The target is a ribosomal-protein-alanine N-acetyltransferase from an Acidobacteriota bacterium. Its site spans a helix face, neighbouring strands and the C-terminal tail.

Target sequence: MKIEIRLMQSDDLPQVIAIEERWPYLSKWGEEGYRAVLSNPTIYTCLVAEDANGDSSRTLPVIAGFAILALLFDHCELCNLVVPPEYISRKVGYLLLQQCIEVSQHLGISRIFLEVRQSNLRAIHFYEKNGFQITSQRKNYYRDPPEDAWVMERRITRD

Starting antibody Fv: VH: QVQLVQSGSELKKPGASVKVSCKASGYIDKNSAINWVRQAPGQGLEWMGWILVSIGLPTYAQGFTGRFVFSLDTSVSTAYLQISSLKAEDTAVYYCARRRRGRGSSTKKSSPREVWGQGTTVTVSS VL: DIQMTQSPSTLSASVGDRVTITCRASQSVLNWVAWYQQKPGKAPKLLIYKASKLESGVPSRFSGSGSGTEFTLTISSLQPDDFATYYCQQYYNRFHTFGQGTKLEIK

Structure prediction before any mutation:
Amino acid sequence: MKIEIRLMQSDDLPQVIAIEERWPYLSKWGEEGYRAVLSNPTIYTCLVAEDANGDSSRTLPVIAGFAILALLFDHCELCNLVVPPEYISRKVGYLLLQQCIEVSQHLGISRIFLEVRQSNLRAIHFYEKNGFQITSQRKNYYRDPPEDAWVMERRITRD
Amino acid sequence: QVQLVQSGSELKKPGASVKVSCKASGYIDKNSAINWVRQAPGQGLEWMGWILVSIGLPTYAQGFTGRFVFSLDTSVSTAYLQISSLKAEDTAVYYCARRRRGRGSSTKKSSPREVWGQGTTVTVSS
Amino acid sequence: DIQMTQSPSTLSASVGDRVTITCRASQSVLNWVAWYQQKPGKAPKLLIYKASKLESGVPSRFSGSGSGTEFTLTISSLQPDDFATYYCQQYYNRFHTFGQGTKLEIK
Repeated sequence: MKIEIRLMQSDDLPQVIAIEERWPYLSKWGEEGYRAVLSNPTIYTCLVAEDANGDSSRTLPVIAGFAILALLFDHCELCNLVVPPEYISRKVGYLLLQQCIEVSQHLGISRIFLEVRQSNLRAIHFYEKNGFQITSQRKNYYRDPPEDAWVMERRITRD
Repeated sequence: QVQLVQSGSELKKPGASVKVSCKASGYIDKNSAINWVRQAPGQGLEWMGWILVSIGLPTYAQGFTGRFVFSLDTSVSTAYLQISSLKAEDTAVYYCARRRRGRGSSTKKSSPREVWGQGTTVTVSS
Repeated sequence: DIQMTQSPSTLSASVGDRVTITCRASQSVLNWVAWYQQKPGKAPKLLIYKASKLESGVPSRFSGSGSGTEFTLTISSLQPDDFATYYCQQYYNRFHTFGQGTKLEIK
């Protein structure tokens, strides 16, 4: 297994949507949502993690995860970072996040933030291990089920 | 030492297209970005933008968002600048430059942070 | 865009002189400034990065200083090889603006 991070393309969308559907509490953007962000590259950077050791029976690349990063004036928002169950604990989330940090640096951004369900302890610990801190909360941010969000932030240093 | 070798001079008519290549000796370091810089005759340096090597993400300077396209072909260690609908004002020398991203404290002292191609002259005349 | 304004536009000096070239940013760029040397017909060469750090292989007679909006490049003892045009560049944001250049002429 060899994971390569690259820009998302429209041909990736069937797998991206399938990954989204694996997680019942994930906000559902659907094909229309992902096409909208792909069509707006001045704001959105859309990444996929590709498993370069694709099964010999497959003619399409295997998508091991994806991330959506938004440029919001003077900071970046990590809108999505999603890894399917088969690729959990294989550092795919870490590689996607490191690429998002690299993109933020490329865009001249020193601050990244995100929202996460307060109940999602695995994600919170993952982000804390990667230098994010809880800075605020948003009441009733999520739906289906309703839930408060933590806002987490990381400062990005430059060399 | 990494070197950047650019394609040769081009003479073009208005309305044509040109594709300038910038080939790295060996490989293009994924931990780097390729910058494009224009210099019109007798003028100063003008930064056109850059492309992040790891994923091929371009950023264009404000005046270069239309007819100018940066790309990479990592299989041949080459960056490209394509200019479409050429105008006389596109007459210039075009440089590529590789800048390593900051943590590249290579354990080798003397490694330069930045390497420049020799420049490609594009002349657009009727 | 952040504008970088160099002065003087042209500078004449003799071998052995101390030379100072200045660059002013239209807003603070902290210390994210580079200095380049370009000789006629040649690609630019990086001299200084991060306002004051010397690039590998650059002679120690070159130095940079400044932060915020005011930056200087100093050549402590001018050599014949230093005839060139010098550019500052900010790389604080994603748009890396050059100054207009300073032509250094050797008397």

All structures and outcomes here are computed, and none of these binders has been made or assayed. Numbering runs sequentially along each chain, and binder residues are marked VH or VL.

In the starting model, CDR-H2 lies along the target helix at Q99, E102, V103 and H106. CDR-H3 reaches both the helix and the tail, while VL loops meet the tail's R158 and D159. This is the first working design, and each variant is built on the working design and compared with it.

Q: What does VH R101->Y do in CDR-H3?

A: It is expected to reduce affinity sharply. The arginine forms a salt bridge with target E102 and a hydrogen bond to Q105. Tyrosine still rests against E102 and hydrogen-bonds to it, but gives up the charge pairing and the link to Q105. Those losses, or a poor fit for the rigid ring, may account for the drop. The change is discarded.

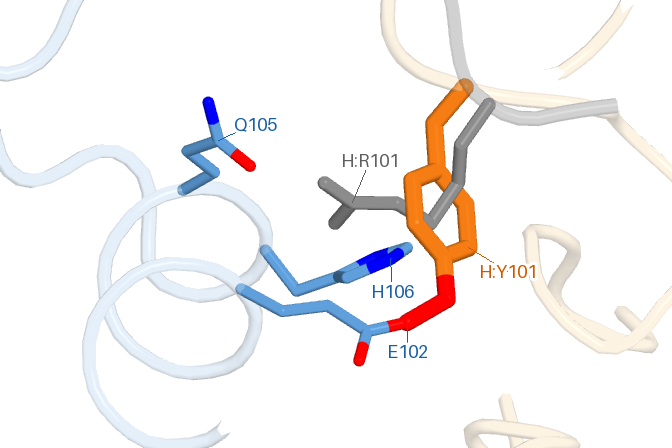
VH R101->Y is shown with the old side chain in gray, the new one in orange, and target E102, Q105 and H106 in blue. Only one of the repeated predictions is pictured each time, with dashes for its possible hydrogen bonds; some don't hold up in repeat predictions, and the text doesn't count them.

Q: How does VH S54->A + VL K50->S, in CDR-H2 and CDR-L2, fare?

A: It ranks far lower and is dropped. VH S54 hydrogen-bonds to target Q99 and E102, whereas VL K50 only grazes the tail. The variant cannot be placed reliably on the target. Losing the serine hydroxyl is a plausible cause, though the changes are not separated.

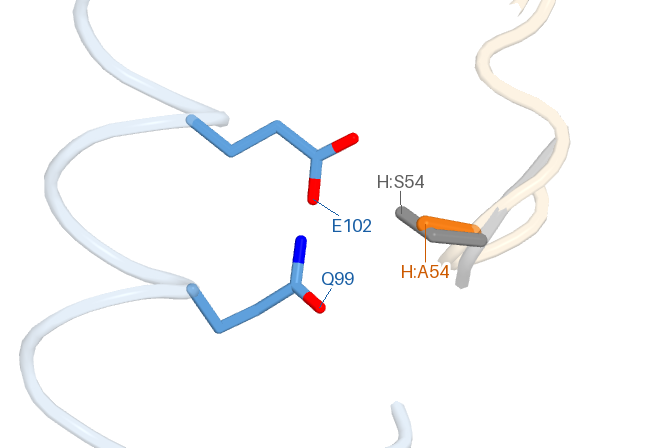
VH S54->A is overlaid on the earlier pose beside target Q99 and E102.

Q: What about VH S54->Y + VL R94->V, the latter in CDR-L3?

A: This pair is expected to hurt badly and is not kept. A bulky ring replaces the small hydrogen-bonding serine, and valine shortens a side chain that lies against target L107. Crowding or lost packing could be responsible, but there is no dependable pose to show which.

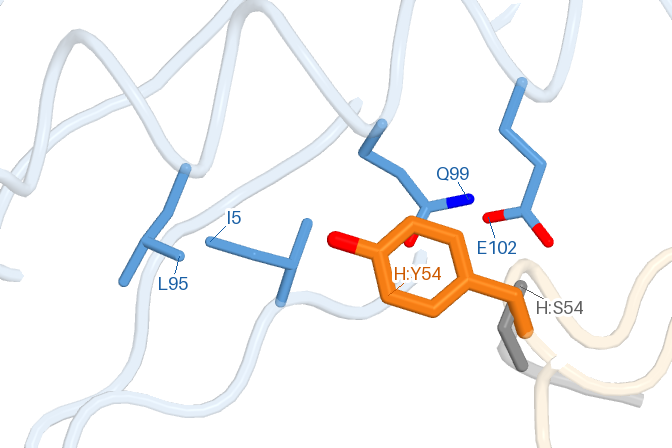
VH S54->Y is overlaid on the earlier pose near target I5, L95, Q99 and E102.

Q: What follows from VH R103->T in CDR-H3?

A: The variant ranks about level, so the working design stands. The backbone hydrogen bond to target D159 gives way to a faint contact, and VH R101 loses its bond to target Q105. Neither bond appears essential here.

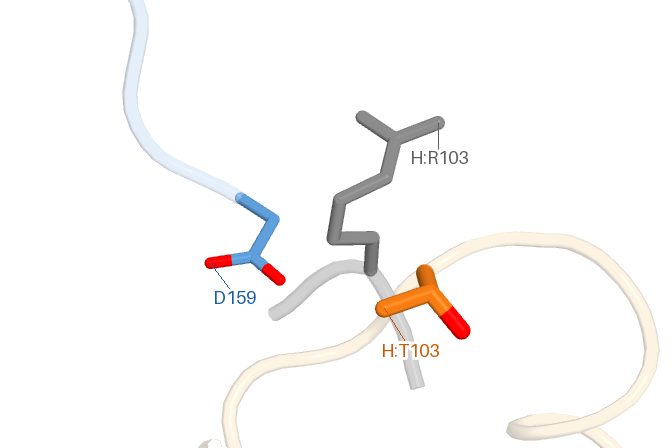
VH R103->T is shown beside target D159.

Q: How does VH G104->K + VL W32->Y, in CDR-H3 and CDR-L1, compare?

A: It is expected to enhance affinity and becomes the working design. VH position 104 has no lasting target contact before or after. VL W32 lies against target R158 and D159, while the smaller tyrosine keeps only R158.

Around them, VH R113 gains a salt bridge with target D159, and VL K50 and VL Y91 gain hydrogen bonds to the backbone of R158 and D159, respectively. VH R103 loses its backbone bond to D159. A better polar grip on the tail probably explains the gain, although neither change can be credited alone.

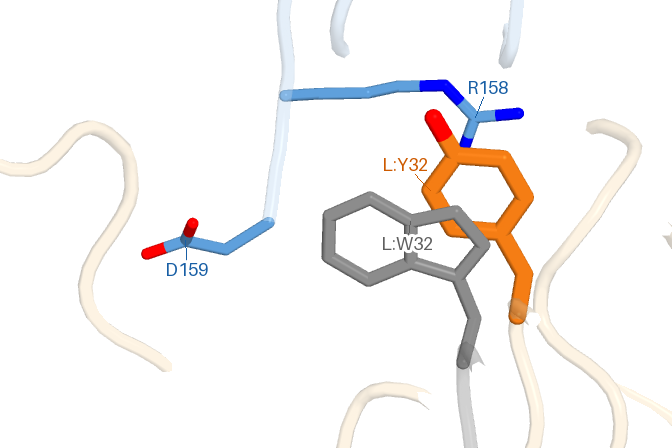
VL W32->Y is shown with target R158 and D159.

Q: What is the effect of VH R99->Y in CDR-H3?

A: Predicted affinity is essentially unchanged. The arginine has no stable target contact, and tyrosine merely brushes target D159, apparently adding little. Arginine stays.

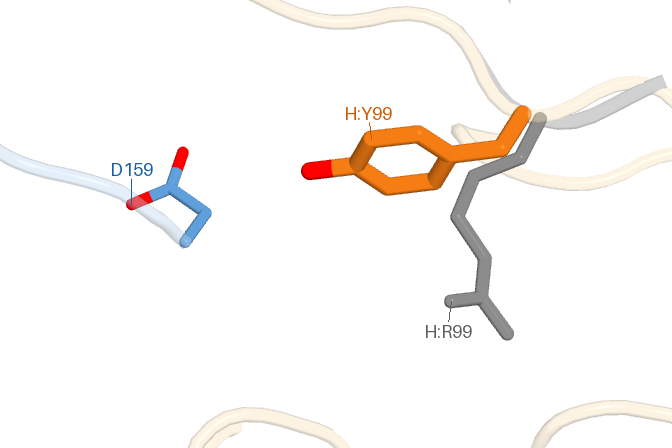
VH R99->Y is shown near target D159.

Q: Where does VH A33->T, in CDR-H1, rank?

A: It ranks about the same and is not adopted. Threonine settles against target H106, which alanine hardly reaches. However, target D159 loses its salt bridge with VH R113 and its contacts with VL Y91, so gains and losses may cancel.

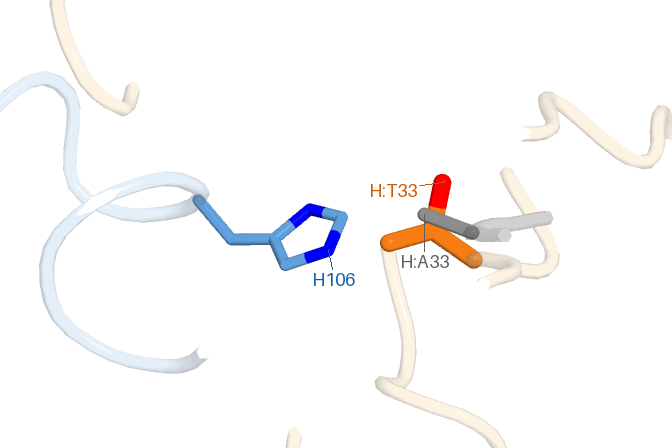
VH A33->T is shown beside target H106.

Q: What happens with VH N31->S + VH R101->I, in CDR-H1 and CDR-H3?

A: The pair is expected to help, and both changes carry forward. VH position 31 only skims target E102 with either side chain. By now VH R101 has no salt bridge and just brushes target Q105 and H106, while isoleucine lightly touches E102 and Q105. The arginine may therefore have become cheaper to replace, but these faint contacts do not explain the improvement.

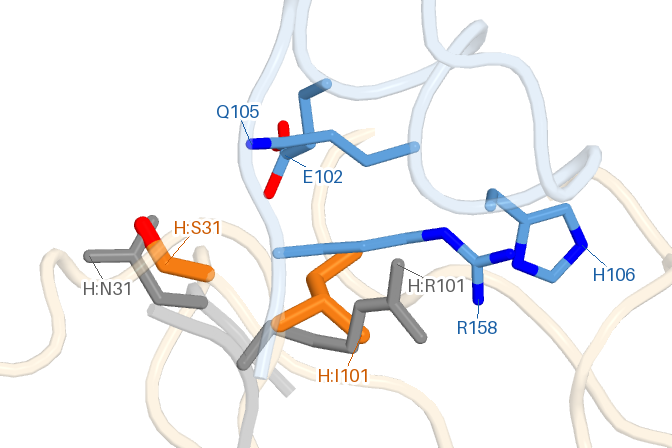
VH N31->S + VH R101->I is shown with target E102, Q105, H106 and R158.

Q: What does VH R103->T do in this newer background?

A: Again it is expected to make little difference, and it is left out. Where arginine grazes target D159, threonine hydrogen-bonds to T157 and nestles against R158 and D159. Added contacts do not necessarily lift a design's rank.

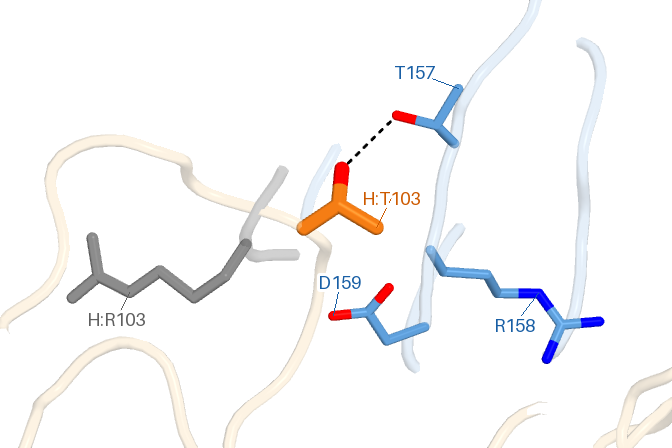
VH R103->T is shown with target T157, R158 and D159.

Q: How does VH P58->T in CDR-H2 fare?

A: It ranks higher and joins the working design. Neither residue makes steady contact with the target, and VH L52 loses its packing against target V103, so the contacts offer no explanation. Replacing proline might let the neighbouring backbone settle more comfortably.

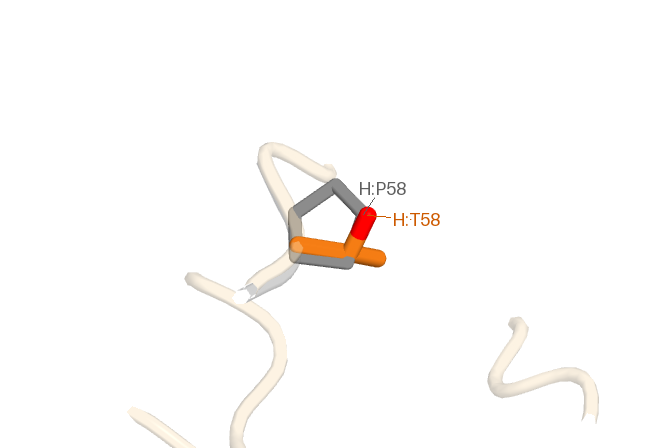
VH P58->T is shown with no target residue close enough to draw.

Q: What comes of VH L52->G + VH I55->Y, both in CDR-H2?

A: A large loss of affinity is expected, and the pair is rejected. In the working design, VH L52 leans on target H106, and VH I55 fits against L7 and Q99. The variant yields no trustworthy pose. Glycine may leave a gap and loosen the loop, and tyrosine may be too large for its space.

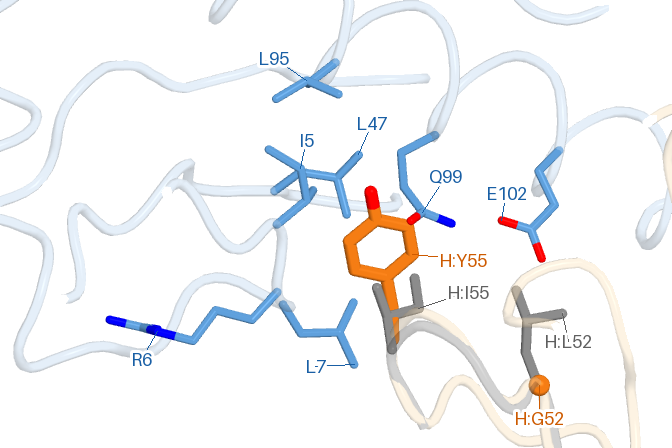
VH L52->G + VH I55->Y is overlaid on the earlier pose near target residues including L7, L47, Q99 and E102.

Q: And VH I55->L + VL Y91->R, in CDR-H2 and CDR-L3?

A: This variant ranks far lower and is set aside. Leucine retains contact with target L7 and Q99 and adds R6 and L47. Arginine preserves the backbone bond to target R158 but loses tyrosine's hydrogen bond and packing at D159, and VL K50 also stops resting on D159. Disruption at the tail seems the likelier cause, though the leucine is not tested alone.

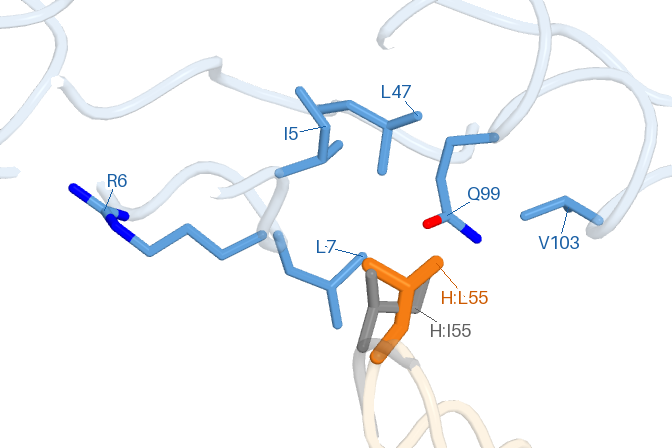
VH I55->L is shown among target residues including R6, L7, L47 and Q99.

Q: What does VL Y32->I do in CDR-L1?

A: It is expected to hurt, so tyrosine remains. The ring lies against target R158, which isoleucine scarcely reaches. A broad aromatic face probably supports arginine's long side chain better than a short, branched group does.

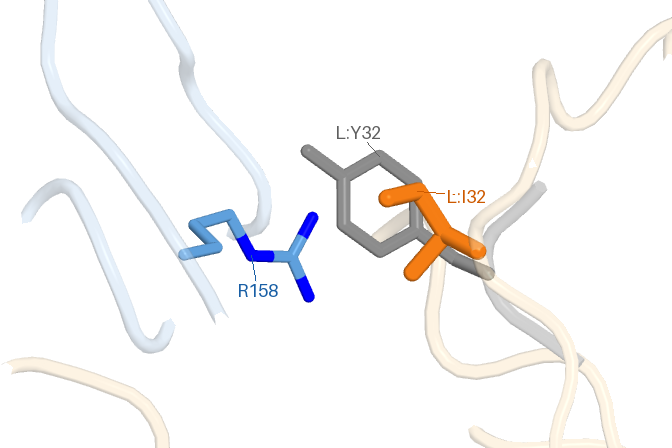
VL Y32->I is shown beside target R158.

Q: How does VH L52->H in CDR-H2 compare?

A: It is expected to reduce affinity, and leucine is retained. Histidine maintains the packing against target H106 and adds a hydrogen bond to E102, but VH S54 loses its bonds to Q99 and E102. The new polar group seems to displace a more useful arrangement.

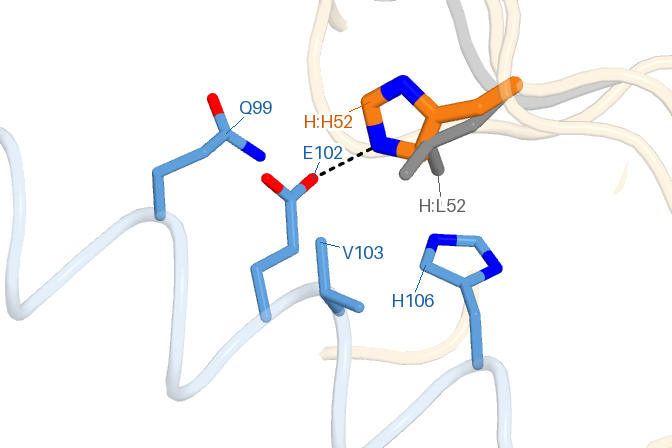
VH L52->H is shown with target Q99, E102, V103 and H106.

Q: Where does VH A33->M + VH I101->T, in CDR-H1 and CDR-H3, rank?

A: It ranks lower and is not kept. Methionine makes fuller contact with target H106 than alanine does, and VL K53 gains a salt bridge with D159. Yet VH I101, which by this stage lies against target Q105, H106 and R158, becomes a threonine that retains only H106. Lost nonpolar contact between helix and tail may outweigh the gains, although methionine could also contribute.

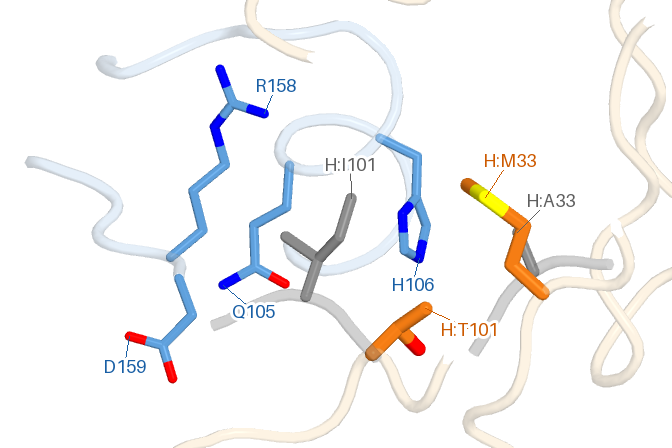
VH A33->M + VH I101->T is shown with target Q105, H106, R158 and D159.

The best design overall carries VH N31->S + VH P58->T + VH R101->I + VH G104->K + VL W32->Y. It ranks far higher than the start, and its interface is predicted with confidence.

Final sequence: VH: QVQLVQSGSELKKPGASVKVSCKASGYIDKSSAINWVRQAPGQGLEWMGWILVSIGLTTYAQGFTGRFVFSLDTSVSTAYLQISSLKAEDTAVYYCARRRIGRKSSTKKSSPREVWGQGTTVTVSS VL: DIQMTQSPSTLSASVGDRVTITCRASQSVLNYVAWYQQKPGKAPKLLIYKASKLESGVPSRFSGSGSGTEFTLTISSLQPDDFATYYCQQYYNRFHTFGQGTKLEIK

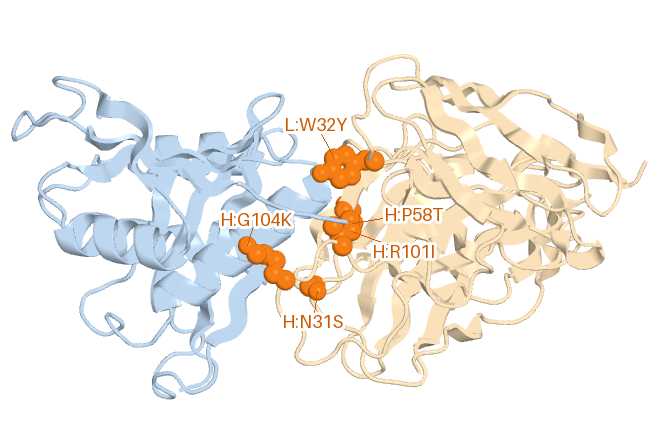
The final complex is shown with the target in pale blue, the binder in pale orange, and side chains that differ from the start as orange spheres.

The predictions favor a binder that holds both the target's helix and its tail. On the helix side, they favor a small hydroxyl at VH S54 for target Q99 and E102, surrounded by nonpolar packing: VH W50 and VH L52 on H106, VH I55 on L7 and Q99, and VH L57 on V103. VH I101 supplies an aliphatic link between helix and tail, and VL R94 covers target L107. Away from direct contact, threonine is preferred to proline at VH position 58.

At the tail, the models favor aromatic side chains at VL Y32 and VL Y91 for target R158 and D159, a positive charge at VH R113 for D159, and backbone-mediated hydrogen bonds involving VL K50, VL Y91 and VL Y92.

They argue against histidine at VH 52, isoleucine at VL 32 and, in the starting background, tyrosine at VH 101. Paired changes also suggest caution about replacing VH S54 or VL Y91, stripping the side chain from VH L52, enlarging VH I55 or shrinking VH I101. Extra contacts offer little predicted benefit when they disturb the existing hold on the helix or tail.